Engineer: The target is a YolD-like family protein from Bacillales: MTINPGDFSIAASQEFWMKGLLERLEVECRDMEYRGKPESTVAQCTAMMKDIYRSFQTGCRISMHTWDPFGAEELSGIVRIMNVKPLQIKLELNDGTFKWVWMANIVDTFT

The starting nanobody, numbered sequentially along its chain, is: EVQLVESGGGVVQPGGSLRLSCVASRIDFDRSIMAWYRQTPGNQRDWLATIFRFRRNAYADSVKGRFTVSRDNAKNTVYLQMNSLRPEDTALYYCRDELKKYWGQGTLVTVSS

Analyst: No experiments stand behind these structures or binding outcomes; all are predictions.

Engineer: What does editing the binder's phenylalanine 54 to tyrosine do to affinity?

Analyst: It leaves predicted affinity about level, so the starting design remains the incumbent. In CDR2, Phe54 rests against target Gln44 and Asp108, whereas Tyr54 makes a backbone hydrogen bond to Gln44. The binder shifts, bringing its Trp47 against target Arg35 and Gly36 and its Phe52 against Pro38, while its Ala58 leaves target Trp67. These trades may cancel.

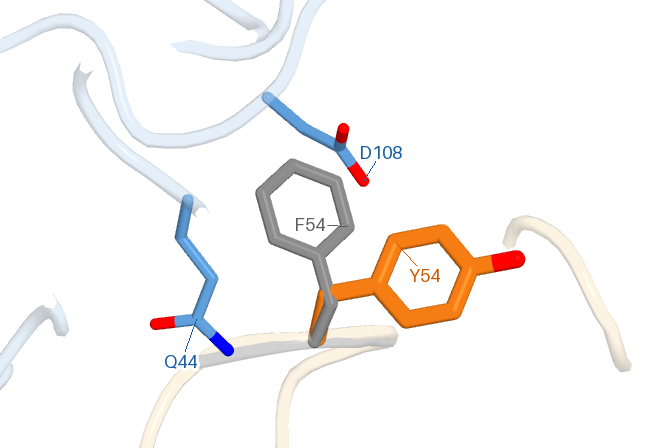
Phenylalanine 54 to tyrosine, overlaid in the new pose, with the old side chain gray, the new orange, and target Gln44 and Asp108 blue. Dashes in these pictures mark polar contacts in a single prediction; some don't hold up in repeat predictions, and the text doesn't count them.

Engineer: With phenylalanine 54 to tyrosine plus leucine 99 to glutamine, would binding remain the same?

Analyst: No, it is predicted to fall sharply. Leu99, in CDR3, lies against target His65, Ala72 and Glu73, and the mutant has no reliable pose. Since Tyr54 alone is tolerated, the likely cause is polar glutamine replacing a hydrophobic contact.

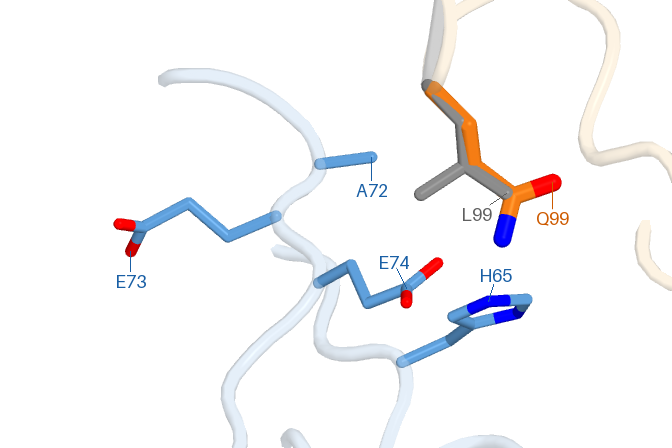
Leucine 99 to glutamine, overlaid on the earlier pose, with target His65, Ala72, Glu73 and Glu74.

Engineer: Claim: arginine 53 to glutamate with leucine 99 to methionine beats the incumbent. Agree or disagree?

Analyst: Disagree; predicted binding is far worse. Binder Arg53, in CDR2, forms a salt bridge with target Asp108, which glutamate would probably repel. But the mutant cannot be placed with confidence, and methionine may share the blame.

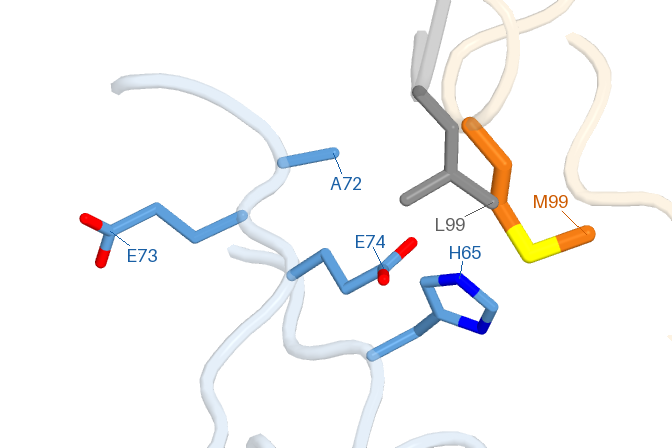
Leucine 99 to methionine, with target His65, Ala72, Glu73 and Glu74.

Engineer: Does asparagine 57 to tyrosine make a stronger binder or a weaker one?

Analyst: Neither; it is predicted to bind about equally, and the incumbent stays. Asn57 in CDR2 has no lasting contact, and tyrosine only grazes target Pro38 and Glu39. As the pose shifts, binder Phe52 and Arg56 gain target Pro38 and Val107 respectively, while binder Phe54 and Ala58 lose Gln44 and Trp67.

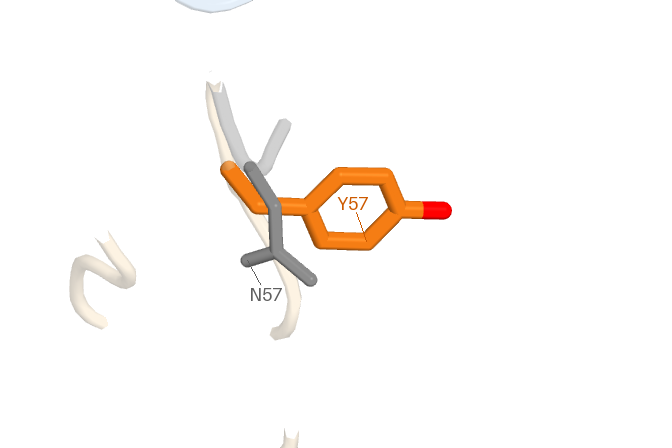
Asparagine 57 to tyrosine, overlaid in the new pose, with no target residue near enough to draw.

Engineer: What do arginine 56 to proline and leucine 99 to phenylalanine do to affinity?

Analyst: They greatly reduce predicted affinity, leaving no dependable pose. Binder Arg56 only brushes target Arg35, but proline could distort the CDR2 backbone, and phenylalanine could be too bulky for leucine's place. Their effects cannot be separated.

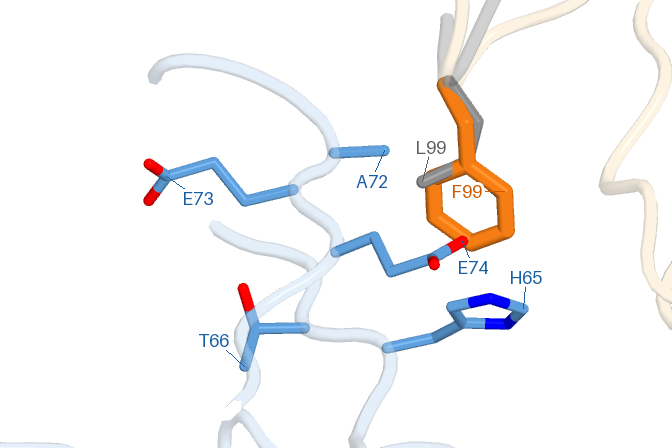
Leucine 99 to phenylalanine, with target His65, Thr66, Ala72, Glu73 and Glu74.

Engineer: If phenylalanine 54 to serine and arginine 56 to isoleucine were the only differences, would binding stay the same?

Analyst: No, predicted binding increases, and this mutant becomes the incumbent. Ser54 hardly reaches target Asp108, but Ile56 settles against target Pro38, Glu39, Ser40 and Gln44. In the shifted pose, binder Arg31 forms a salt bridge with target Glu74, binder Leu99 also meets Glu74, and binder Phe52 reaches Pro38. Isoleucine plausibly suits the nonpolar parts of that target loop, though neither edit can be credited alone.

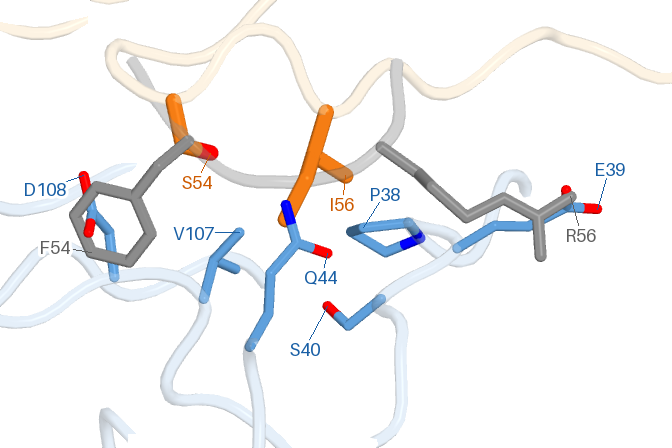
Arginine 56 to isoleucine and phenylalanine 54 to serine, overlaid in the new pose, with target Pro38, Glu39, Ser40, Gln44 and Asp108.

Engineer: Claim: lysine 101 to phenylalanine improves on this new incumbent. Agree or disagree?

Analyst: Disagree; it is predicted to bind worse. Lys101 in CDR3 skims target Ala72, while phenylalanine finds no steady partner, and binder Ile56 loses target Glu39. Removing a positive charge near an acidic stretch of the target may contribute.

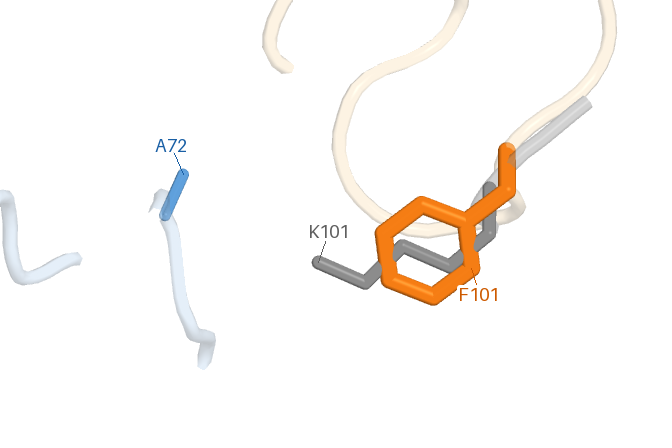
Lysine 101 to phenylalanine, with target Ala72.

Engineer: Is the mutant with threonine 50 to phenylalanine and glutamate 98 to methionine stronger or weaker?

Analyst: Far weaker in the prediction, with no trustworthy pose. Binder Thr50 in CDR2 sits against target Trp67, and Glu98 in CDR3 just reaches target Ala72. A ring at 50 might crowd the tryptophan, but either edit could be responsible.

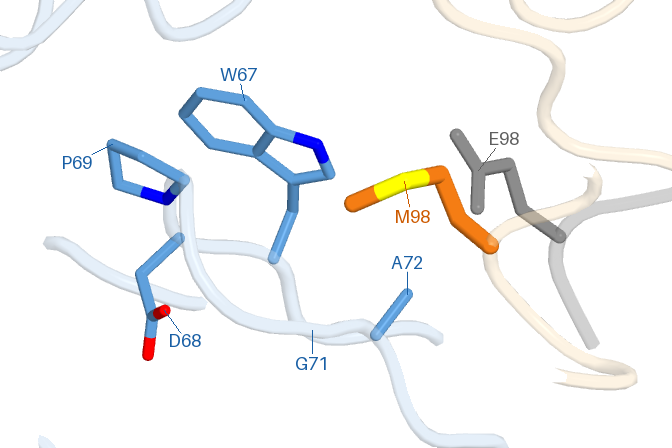
Glutamate 98 to methionine, with target Trp67, Asp68, Pro69, Gly71 and Ala72.

Engineer: How do arginine 31 to tyrosine and leucine 99 to phenylalanine affect affinity?

Analyst: Computed affinity drops steeply, and no convincing pose emerges. Arg31 in CDR1 pairs with target Glu74 and leans on Phe110, and tyrosine cannot keep that salt bridge. Both mutants carrying Phe99 fare badly, which casts suspicion on it without isolating it.

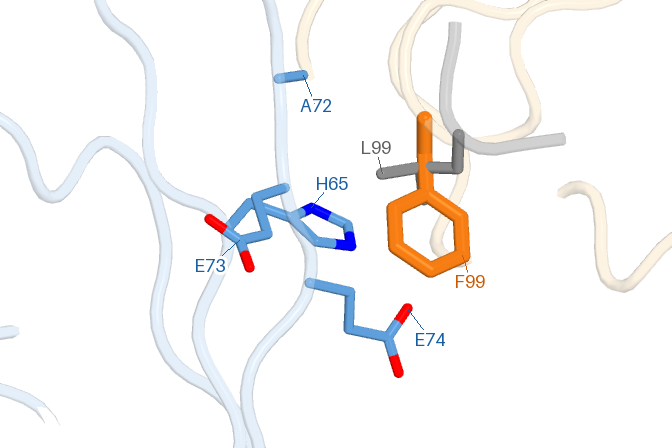
Leucine 99 to phenylalanine, with target His65, Ala72, Glu73 and Glu74.

Engineer: If isoleucine 33 to phenylalanine were the only difference, would binding hold steady?

Analyst: No, it is expected to decrease. Ile33 in CDR1 touches target His65, whereas the ring meets target Trp67, Ala72 and Val107. Wider contact need not mean a better fit, and losing His65 may outweigh the gains.

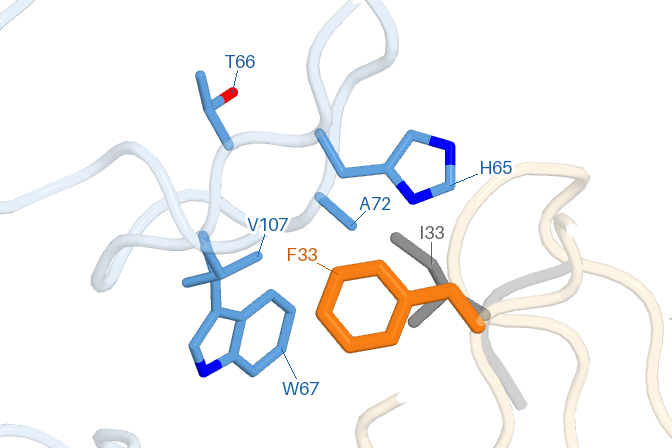
Isoleucine 33 to phenylalanine, with target His65, Trp67, Ala72 and Val107.

Engineer: Claim: isoleucine 56 to tyrosine makes a better binder. Agree or disagree?

Analyst: Disagree; modelled binding is worse. Tyrosine gives up isoleucine's contacts with target Pro38, Glu39, Ser40 and Gln44 and lies against Val107 instead. The large, flat ring apparently fits that loop less well.

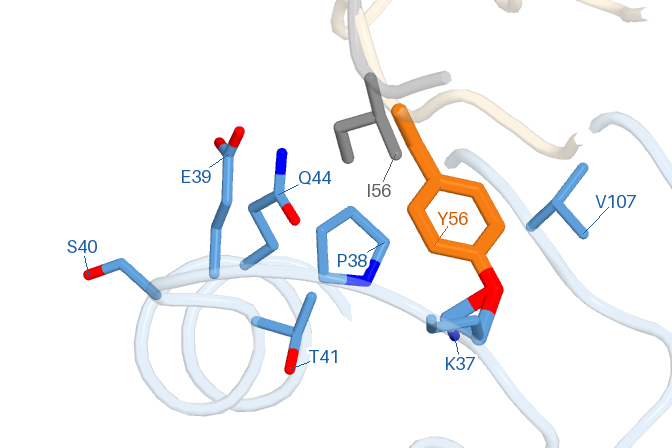
Isoleucine 56 to tyrosine, with target Pro38, Glu39, Ser40, Gln44 and Val107.

Engineer: Which describes threonine 50 to valine with alanine 58 to methionine: stronger or weaker?

Analyst: Weaker, by prediction. Binder Val50 keeps threonine's contact with target Trp67. Position 58, also in CDR2, trades target Gly36 for Pro38 and Trp67, and binder Glu98 reaches Trp67 too. These contacts do not explain the loss.

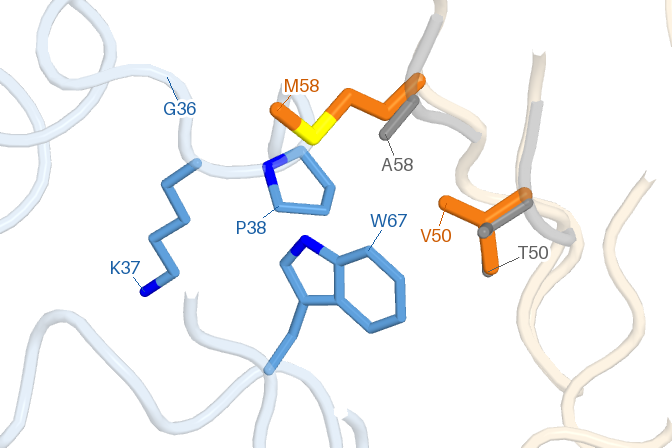
Alanine 58 to methionine and threonine 50 to valine, with target Gly36, Lys37, Pro38 and Trp67.

Engineer: What happens to affinity with isoleucine 33 to leucine and tyrosine 59 to arginine?

Analyst: It is predicted to fall a long way, and the pose becomes uncertain. In the incumbent, Ile33 meets target His65, and Tyr59 in CDR2 grazes target Gly36. Altered branching at 33 or the new charge at 59 could be at fault.

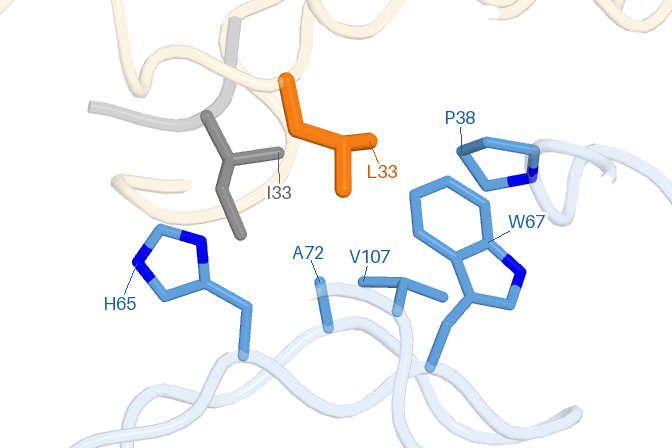
Isoleucine 33 to leucine, with target Pro38, His65, Trp67, Ala72 and Val107.

Engineer: With only glutamate 98 to threonine, would binding remain the same?

Analyst: No, predicted binding decreases greatly. Either side chain merely brushes target Ala72, but elsewhere binder Arg53 loses its salt bridge to target Asp108, which hydrogen-bonds with binder Ser54 instead. Binder Ile56 also loses target Glu39 and Ser40. Glu98 may act indirectly, perhaps by shaping CDR3.

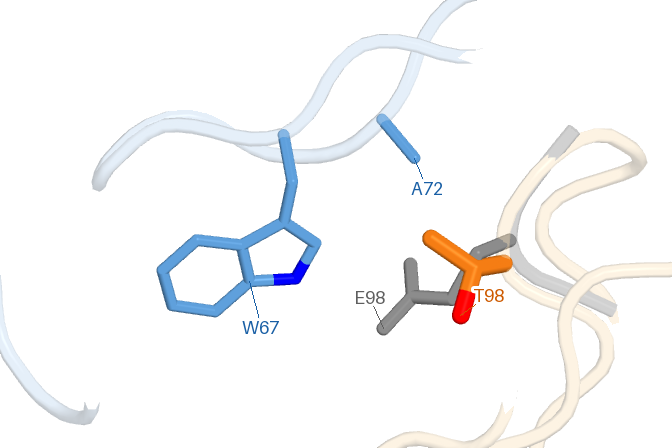
Glutamate 98 to threonine, with target Trp67 and Ala72.

Engineer: Claim: isoleucine 56 to methionine outdoes the incumbent. Agree or disagree?

Analyst: Disagree; it is computed to bind worse. Methionine keeps target Pro38, Ser40 and Gln44 but loses Glu39. The binder's framework Trp47 moves from target Trp67 to Arg35, while binder Glu98 gains Trp67. A flexible chain may seat less firmly than branched isoleucine.

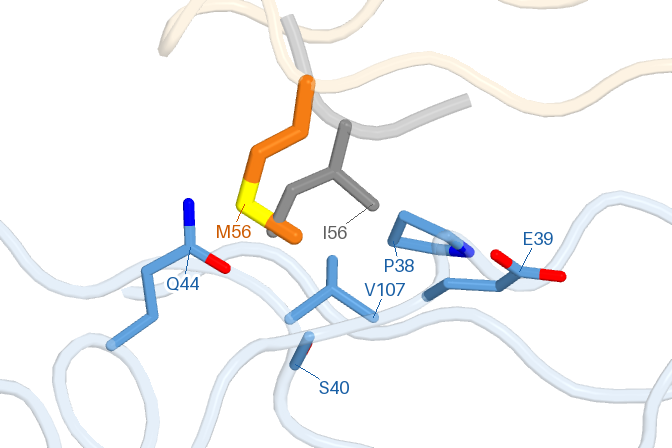
Isoleucine 56 to methionine, with target Pro38, Glu39, Ser40, Gln44 and Val107.

Engineer: Do phenylalanine 52 to serine and serine 54 to glycine give a stronger binder or a weaker one?

Analyst: A weaker one, as modelled. Binder Phe52 spans target Pro38, Trp67 and Val107, and serine holds none of them; Gly54 only skims target Gln44. Binder Thr50 and Glu98 pick up contacts, but binder Trp47 loses target Trp67 and Leu99 loses Glu74. The missing ring is a plausible cause, though glycine may also loosen CDR2.

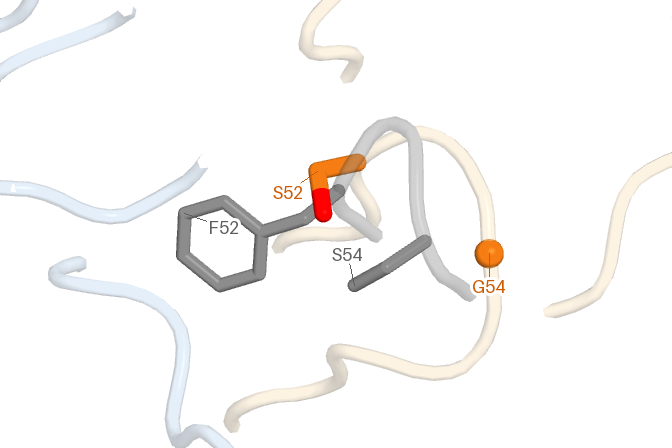
Phenylalanine 52 to serine and serine 54 to glycine, overlaid in the new pose, with no target residue near enough to draw.

Engineer: What do isoleucine 56 to arginine and asparagine 57 to threonine do to affinity?

Analyst: They leave predicted affinity about the same, so the incumbent stays. Binder Arg56 retains target Pro38 and Gln44, and hydrogen-bonds to Ser40 and the backbones of Glu39 and Val107. Binder Thr57, like asparagine, only grazes the target loop. Both edits could be neutral, or they could offset each other.

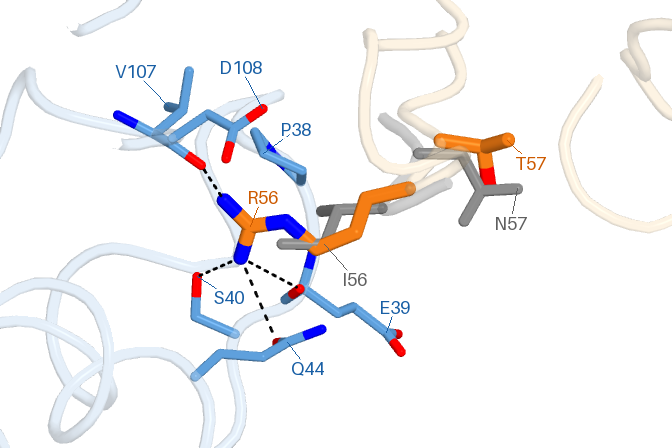
Isoleucine 56 to arginine and asparagine 57 to threonine, with target Pro38, Glu39, Ser40, Gln44 and Val107.

Engineer: If asparagine 57 to threonine were the only difference, would binding remain the same?

Analyst: No, it is predicted to increase, making this the incumbent. Binder Thr57 forms a backbone-to-backbone hydrogen bond with target Glu39, perhaps because its branched side chain favors a suitable backbone shape. Binder Ser54 gains a backbone hydrogen bond to target Asp108, and Ile56 trades target Glu39 and Ser40 for Val107. So Arg56 appears to cancel this benefit in the previous mutant.

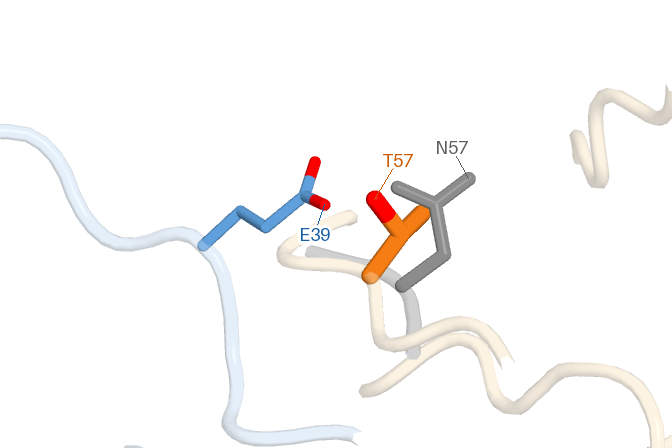
Asparagine 57 to threonine, with target Glu39.

Engineer: Claim: leucine 99 to glutamate binds better than that incumbent. Agree or disagree?

Analyst: Disagree; predicted binding is far worse. Leucine covers target His65, Ala72, Glu73 and Glu74, while glutamate keeps only Glu74. Binder Phe52 gains target His65, but the salt bridge from binder Arg53 to target Asp108 breaks. A negative charge probably suits this acidic strand poorly, besides sacrificing hydrophobic contact.

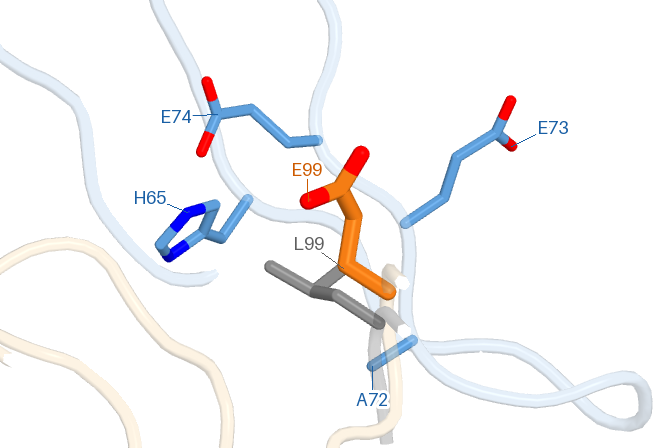
Leucine 99 to glutamate, with target His65, Ala72, Glu73 and Glu74.

Engineer: Which design is best overall?

Analyst: The one carrying phenylalanine 54 to serine, arginine 56 to isoleucine and asparagine 57 to threonine. It is predicted to bind far better than the start, with moderate confidence in its modelled interface. Its sequence is: EVQLVESGGGVVQPGGSLRLSCVASRIDFDRSIMAWYRQTPGNQRDWLATIFRSRITAYADSVKGRFTVSRDNAKNTVYLQMNSLRPEDTALYYCRDELKKYWGQGTLVTVSS

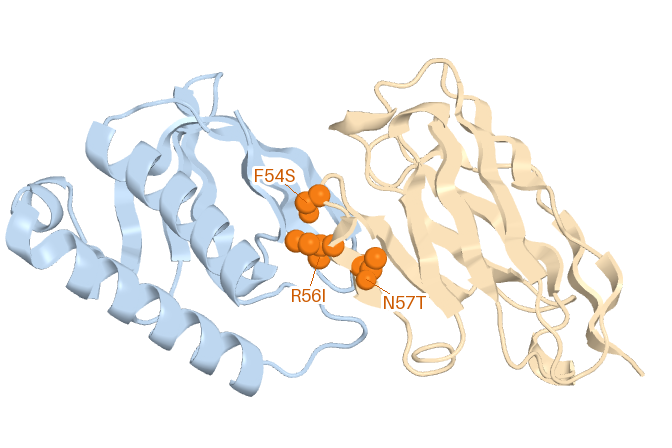
The whole final complex, with the target pale blue, the binder pale orange and side chains that differ from the start as orange spheres.

Engineer: What does this target want from a binder?

Analyst: The predictions favor a hydrophobic center on the target's strands. That means binder Leu99 against target His65 and Ala72 through Glu74, binder Ile33 against His65 and Ala72, and the binder's aromatic Trp47 and Phe52 around target Trp67. Positive charges complete it, with binder Arg31 and Arg53 pairing with target Glu74 and Asp108.

In CDR2 they favor a combination: small, polar Ser54 bonding to target Asp108, branched Ile56 against target Pro38, Gln44 and Val107, and Thr57 meeting the backbone of target Glu39. Binder Glu98 and Lys101 seem worth keeping despite little direct contact.

They argue against glutamate at binder position 99, and probably glutamine too, against phenylalanine at 33, and against tyrosine or methionine at 56. Removing Arg31, Phe52 or Arg53 from the binder, or putting a ring at 50 or 99, also looks unfavorable, though that evidence comes only from paired edits.